# Mutating a nanobody against a PaaI family thioesterase

Our target is a PaaI family thioesterase from Pseudomonadota.

Target sequence: MTPALAQAFLSENFAPWVLALNPTVTEIGERGTTLSIPITPELNRTGGIVSGQAITALADTAMVLACGGHLGAMTPVGTVTLDTQFLRPASGDGLRAVAEVTRAGRSMIFARCTVIAEPRGTPVAMATATFAR

Starting nanobody, numbered sequentially: QVQLVESGGGLVQAGGSLRLSCAASGFTFSKEDMRWYRQAPGKEREWVAAIMSVKDATYYADSVKGRFTISRDNAKNTVYLQMNSLKPEDTAVYYCNVLLVLPGGIAENYWGQGTQVTVSA

Modelled complex:
């Protein structure tokens, strides 16, 4: 699995509003997946802070890609649970989501993600998810 | 074990220059983004500059753009901050920083001990 293949999968299989975040796959592999988006005014809530919805969509997408990276092939998975904790207000030039699979069982995949605001390197959110395979 | 050791601080008159160094160990230096922060007395620590591992892309806080230059030497595991045209408001303890996302998804900031920069009028 390569970033280019994951980028193509993302472009072909995700909803247009998720693609409107302008996500870029920068790393993908068995050990983890990194997905980045620019911060743009369309993502902000009142007060100039990135909305929790944008952060959650980024984290969910990154963890889905991490499932494919871990398995070595992109396969359909369905989100069963998604929990996002917002650690501090997010601002900057972009968000970097670093996702990994914590456990891949026969029917369920467990993942986590850390979201970092750049260029300052500020952790702004943590997420966990379970996926049906 | 992650270690960051800053040096090169000191007393300088306004308009002067200093070069800070940060020697790093305990991680794969060439693969990580490196940052400088500073903290003036009674204020929150603030970001100053970043240099990315990818293509050595650099970023600066507005207050230092055009005056400060961040650079790195991967052979020496060292990041630098060249500070020119120093102003009294640049007076602070300067910290080197790396953010590592560890196995298990934990993001940890690592900081050096800091080096004092004092700019007299």
């Amino acid at each position: 699995m390569t970033p280019a293949l994951a980028q193509a999968f993302l472009s072909e299989n995700f909803a247009p509003w998720v693609l409107a975040l302008n996500p870029t796959v920068t790393e993908i592999g068995e050990r983890g997946t990194t997905l980045s988006i620019p911060i743009t005014p369309e993502l902000n809530r009142t007060g100039g802070i990135v909305s929790g919805q944008a952060i959650t969509a980024l984290a969910d997408t990154a963890m889905v890609l991490a499932c494919g990276g871990h398995l070595g092939a992109m396969t359909p998975v369905g989100t069963v649970t998604l929990d996002t904790q917002f650690l501090r207000p997010a601002s900057g030039d972009g968000l970097r989501a670093v996702a990994e699979v914590t456990r891949a069982g026969r029917s369920m995949i467990f993942a986590r993600c850390t979201v970092i605001a750049e260029p300052r390197g500020t952790p702004v959110a943590m997420a966990t998810a379970t996926f049906a395979r | 074990q992650v270690q960051l050791v800053e040096s090169g601080g000191g007393l300088v008159q306004a308009g002067g220059s200093l070069r800070l160094s940060c020697a790093a160990s305990g991680f794969t230096f060439s693969k990580e983004d490196m940052r400088w922060y500073r903290q003036a007395p009674g204020k929150e620590r603030e970001w100053v500059a970043a240099i990315m591992s990818v293509k050595d892309a650099t970023y600066y806080a507005d207050s230092v753009k055009g005056r400060f230059t961040i650079s790195r030497d991967n052979a020496k595991n060292t990041v630098y901050l060249q500070m020119n045209s120093l102003k009294p408001e640049d007076t602070a303890v300067y910290y080197c920083n790396v953010l590592l996302v560890l196995p298990g998804g934990i993001a940890e900031n690592y900081w050096g001990q800091g080096t004092q920069v004092t700019v007299s009028a």

Every structure here is a prediction, and every binding outcome is inferred from those structures rather than measured.

## G104->N

Predicted binding by the G104->N candidate trails that of the parent, our best design so far. In the binder's CDR3, G104 makes backbone hydrogen bonds to target E100 and R112. Asparagine keeps only the R112 bond, and although binder P103 now bonds to R112 too, we stay with glycine.

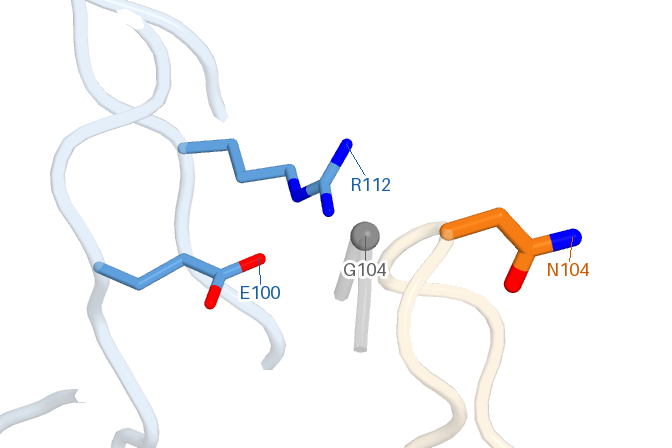
G104->N beside target E100 and R112, with the old side chain gray, the new one orange and target residues blue. In every panel, a dashed line is a polar contact in that particular model; only those that persist from model to model count as bonds in the text.

## G104->K/G105->E

The computed outcome for G104->K/G105->E is a large loss against the parent. Like its neighbor, binder G105 hydrogen-bonds through its backbone, in this case to target E100 and T114. With long, charged side chains at both positions, no reliable complex emerges, and we cannot apportion the blame.

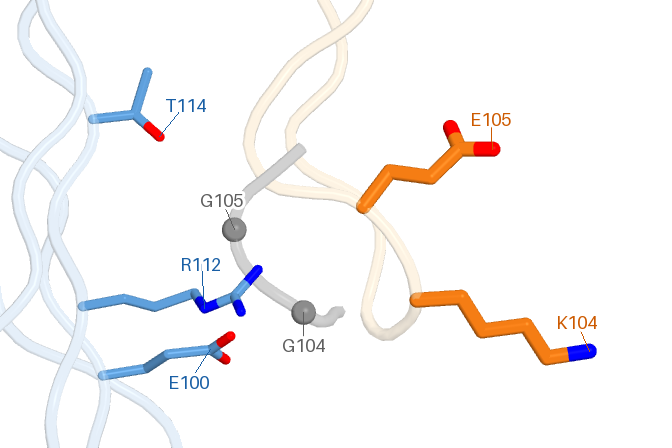
G104->K/G105->E laid onto the parent's pose, near target E100, R112 and T114.

## A107->H

For A107->H, the modelled result is rough parity with the parent. This CDR3 alanine rests on target P123. Histidine also reaches T114 and M126, but binder G105 loses its bond to T114. Perhaps those effects cancel; we keep alanine.

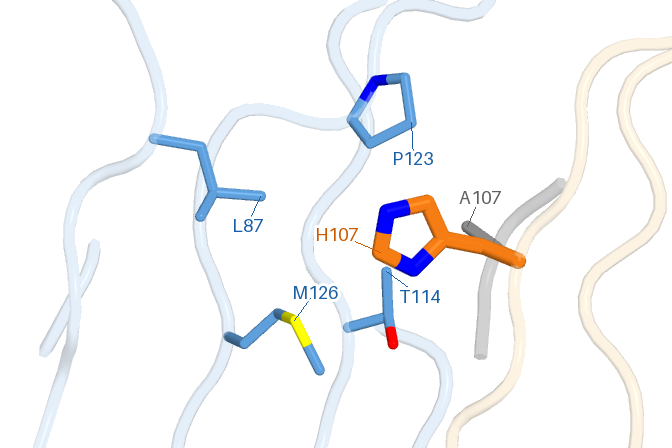
A107->H among target L87, T114, P123 and M126.

## S53->V

If the binder takes on S53->V, its engagement with the target is predicted to improve. Neither residue at this CDR2 position touches the target consistently, though neighboring binder M52 gains contact with target E118. Valine may help indirectly by adjusting the loop. This candidate becomes the parent.

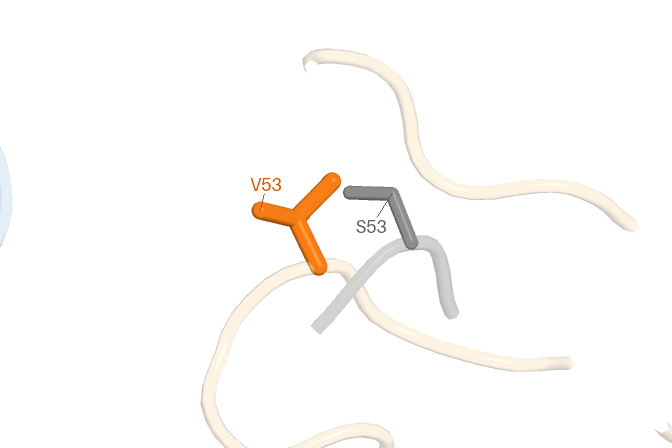
S53->V, with no target residue close enough to be drawn.

## P103->G/N109->R

Predicted binding by P103->G/N109->R falls far behind the parent's. In CDR3, P103 only grazes target E100, and N109 only grazes G121. The candidate has no dependable pose, which such faint contacts do not explain. A looser loop or a bulky new charge could be responsible.

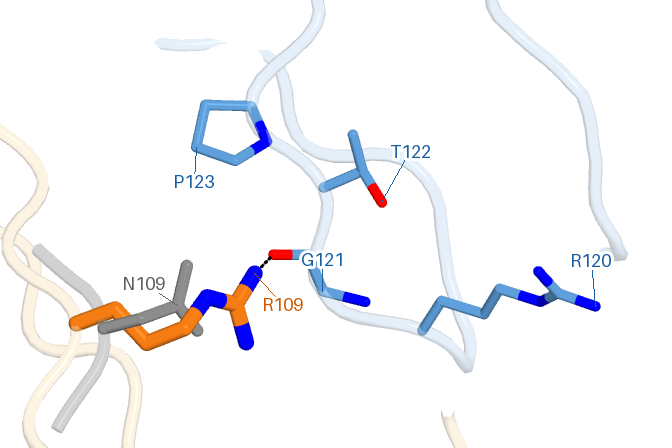
N109->R near target R120, G121, T122 and P123.

## G104->A/G105->D

With the parent as our comparison, G104->A/G105->D is a heavy predicted loss. The backbone bonds from both glycines disappear: A104 merely brushes target E100 and R112, while D105 lies against M126. Binder A50 also loses contact with target P119. Aspartate may be unwelcome near the acidic E100, but alanine could be costly too.

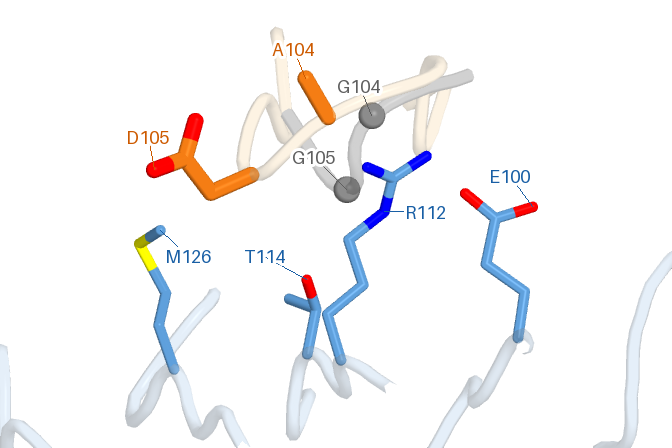
G104->A/G105->D with target E100, R112, T114 and M126.

## R35->N

When we examine R35->N, the result is a large predicted loss relative to the parent. Look at what this CDR1 arginine does. Despite the like charge of target R96 nearby, it forms a salt bridge with E118, hydrogen-bonds to the backbone of P119 and R120, and packs against R120. Asparagine yields no credible complex, presumably because it lacks both the reach and the charge.

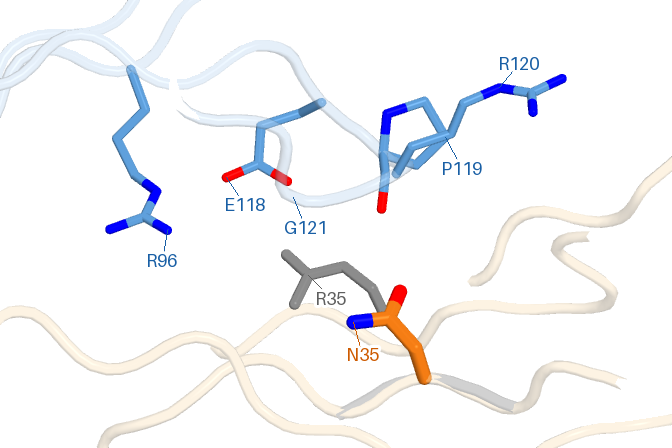
R35->N laid onto the parent's pose, near target R96, E118, P119, R120 and G121.

## Y59->I/V101->K

Give the binder Y59->I/V101->K, and its engagement is expected to be severely impaired. Y59 in CDR2 sits against target P119, and V101 in CDR3 against V98. After both mutations, the binder finds no settled position. Losing a ring against proline could hurt, as could putting a charge on a hydrophobic contact.

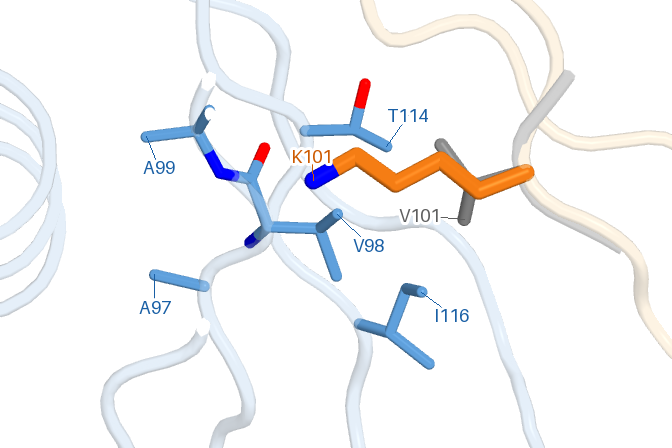
V101->K laid onto the parent's pose, near target V98, T114 and I116.

## Y59->Q/G105->F

Modelled binding by Y59->Q/G105->F lags far behind the parent's. With no trustworthy pose, we cannot follow what becomes of Y59's packing on target P119 or G105's bonds to E100 and T114. Glutamine may cover proline poorly, or phenylalanine may be too bulky.

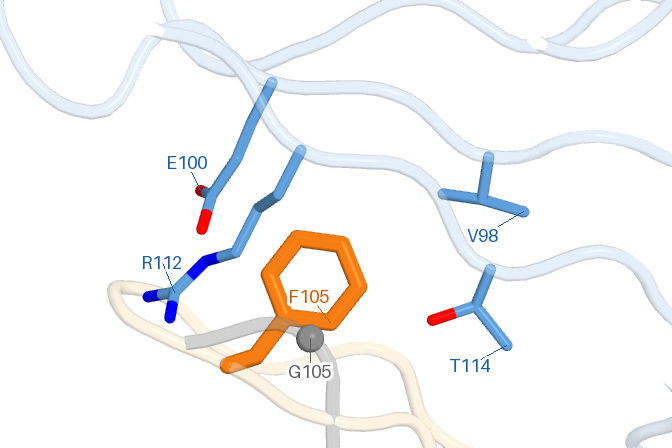
G105->F near target V98, E100, R112 and T114.

## Y59->V/G105->Y

The predicted outcome for Y59->V/G105->Y is a loss against the parent. V59 still meets target P119. Y105 keeps the backbone bond to T114 and leans on R112 and M126, but both it and binder G104 lose their bonds to E100, and binder A50 leaves P119. So a ring can fit at 105, apparently by shifting the loop, though its separate effect is unknown.

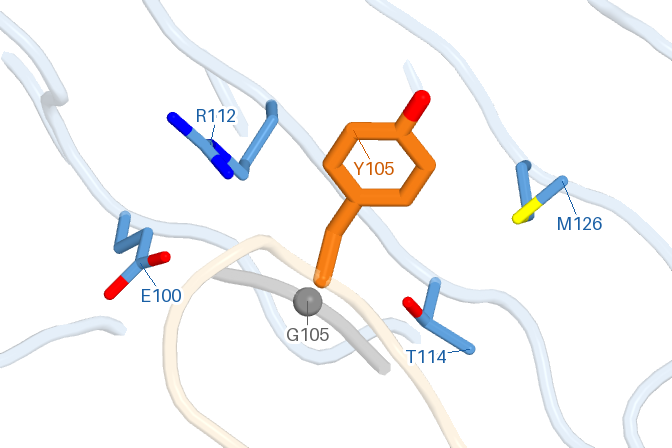
G105->Y with target E100, R112, T114 and M126.

## K31->E/A50->L

For K31->E/A50->L, computed binding drops far below the parent's. K31 in CDR1 has no lasting target contact, whereas A50 in CDR2 lies against target P119. No convincing complex forms. Leucine may crowd the proline, but we cannot exclude an effect of the charge reversal.

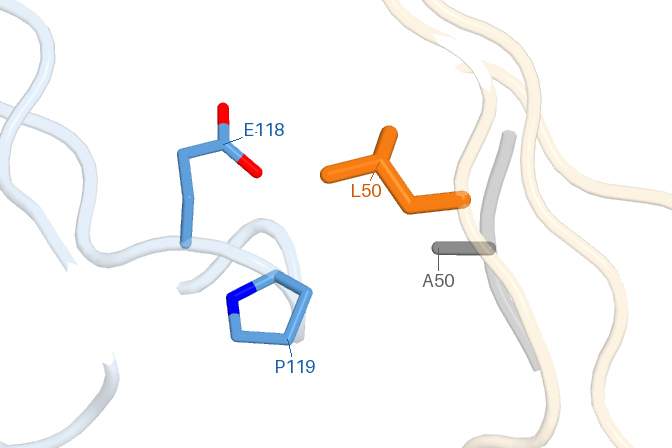
A50->L near target E118 and P119.

## R35->Q/P103->A

If the binder takes on R35->Q/P103->A, its engagement will likely be badly impaired. We give up arginine's bonds to target E118, P119 and R120, along with proline's light touch on E100, and the pose becomes uncertain. Since R35->N alone behaves similarly, the missing arginine is the likelier cause.

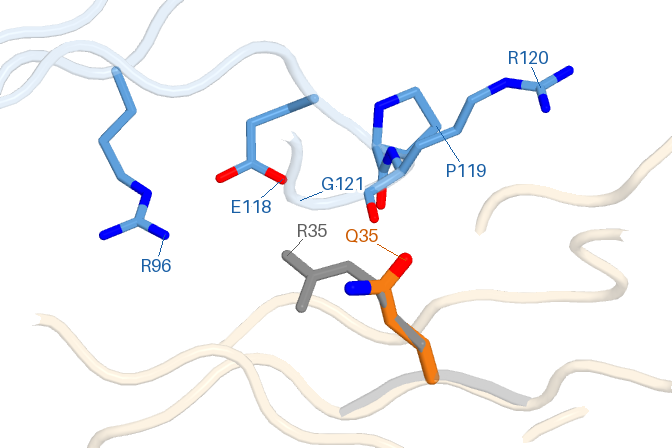
R35->Q laid onto the parent's pose, near target R96, E118, P119, R120 and G121.

## G104->S

Predicted binding by G104->S falls short of the parent's. Serine loses glycine's backbone bonds and only skims target R112. Binder P103 picks up a bond to R112, but G105 lets go of E100, and A50 of P119. Even a small side chain is costly, suggesting that this loop relies on glycine's backbone freedom at 104.

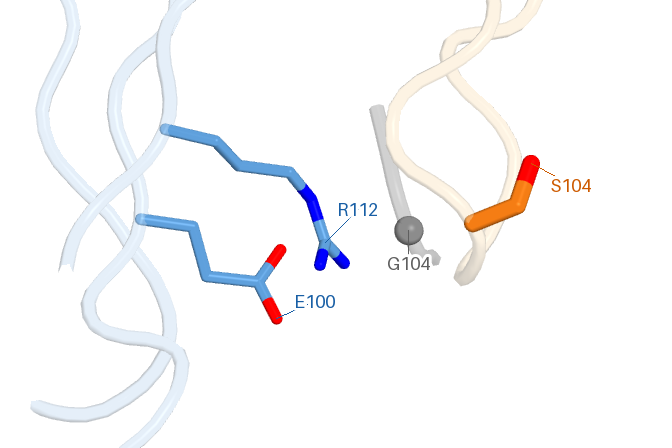
G104->S beside target E100 and R112.

## Y59->L/L99->F

Against the parent, Y59->L/L99->F is a steep computed loss. Binder Y59 covers target P119, while L99 in CDR3 nestles against I116, G121 and P123. Both replacements are hydrophobic, yet no reliable pose results. Shape probably matters at one or both sites.

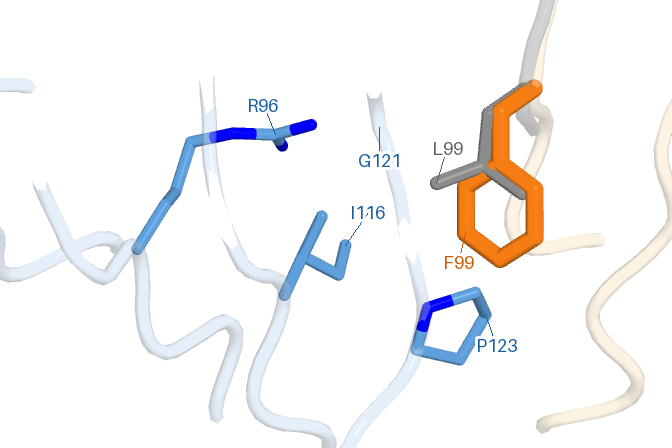
L99->F laid onto the parent's pose, near target R96, I116, G121 and P123.

## P103->K/G105->V

For P103->K/G105->V, the result is a large predicted gain over the parent. Lysine, like proline, hardly touches target E100. Valine trades glycine's backbone bonds for packing across target V98, A99, E100, R112, C113 and T114. Its compact, branched side chain seems to suit these strands. Binder D33 loses a salt bridge to target R96, and A50 its contact with P119, yet this pair of mutations gives us our new parent.

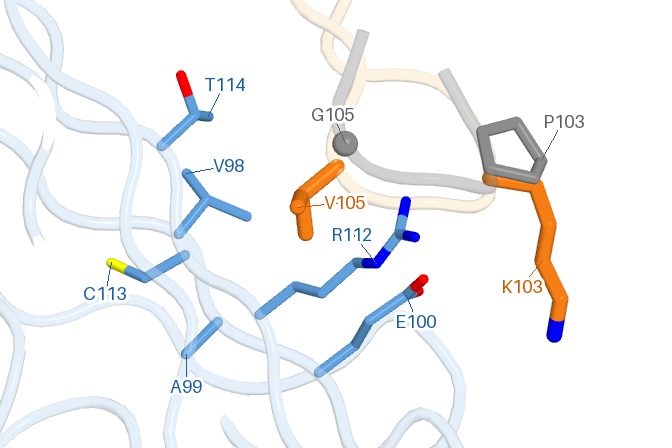
P103->K/G105->V with target V98, A99, E100, R112, C113 and T114.

## K103->P

If the binder reverts with K103->P, its engagement will likely be preserved. Either residue makes only glancing contact with target E100. This separates the previous pair: the predicted gain survives without lysine, so we can credit V105. The parent stays, with K103.

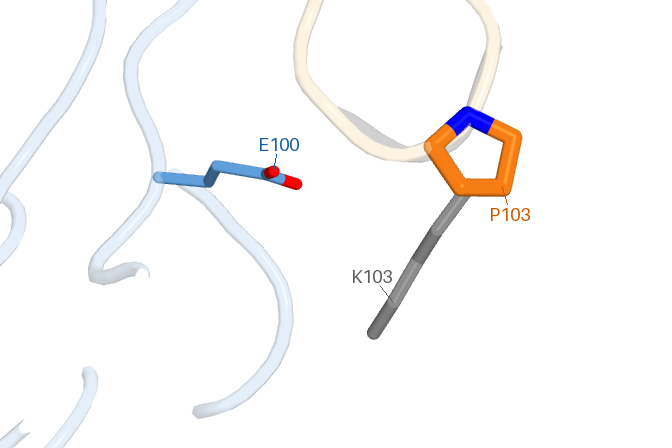
K103->P beside target E100.

## R35->Y/N109->T

Predicted binding by R35->Y/N109->T trails the parent's by a wide margin, with no dependable pose. N109 only brushes target G121 and P123, while tyrosine cannot reproduce R35's salt bridge to E118. We again suspect the loss of arginine, although threonine may contribute.

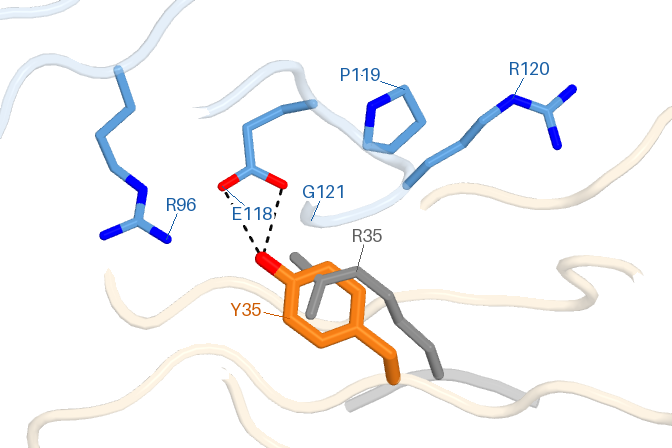
R35->Y laid onto the parent's pose, near target R96, E118, P119, R120 and G121.

## The design with S53->V/P103->K/G105->V

Our best design carries S53->V/P103->K/G105->V. It is predicted to bind far better than the starting nanobody, and its interface is modelled with confidence.

Final sequence: QVQLVESGGGLVQAGGSLRLSCAASGFTFSKEDMRWYRQAPGKEREWVAAIMVVKDATYYADSVKGRFTISRDNAKNTVYLQMNSLKPEDTAVYYCNVLLVLKGVIAENYWGQGTQVTVSA

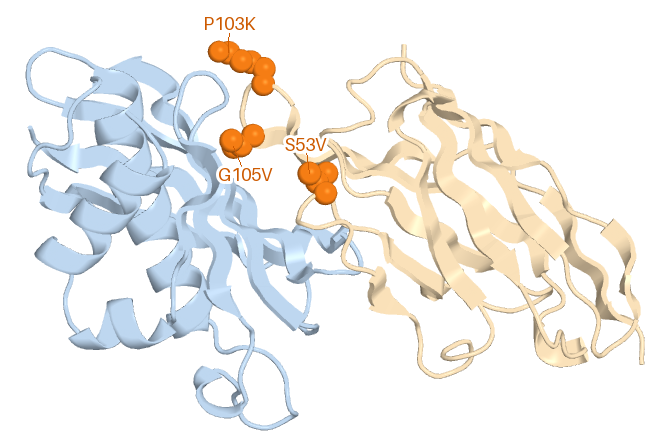
The final complex, with the target pale blue, the binder pale orange and side chains that differ from the start as orange spheres.

## What this target wants

Around target E118, P119 and R120, the predictions favor arginine at binder position 35, supplying a salt bridge and hydrogen bonds to the target backbone. Framework Y37 also bonds to the R120 backbone, while W47 and Y59 cover P119. Every candidate replacing Y59 fares worse, though always with a second mutation present.

Along the target's strands, the predictions favor glycine at binder 104, bonding to E100, beside a compact hydrophobic valine at 105. Binder L99, V101 and A107 complete the packing on target I116, V98 and P123. Away from direct contact, valine is preferred to serine at 53. Position 103 accepts proline or lysine, and 107 tolerates histidine.

The predictions argue most clearly against removing R35 or adding a side chain at 104. More tentatively, since the evidence comes from paired mutations, we should avoid acidic or aromatic residues at 105, lysine at 101, and extra bulk at 50 or 99.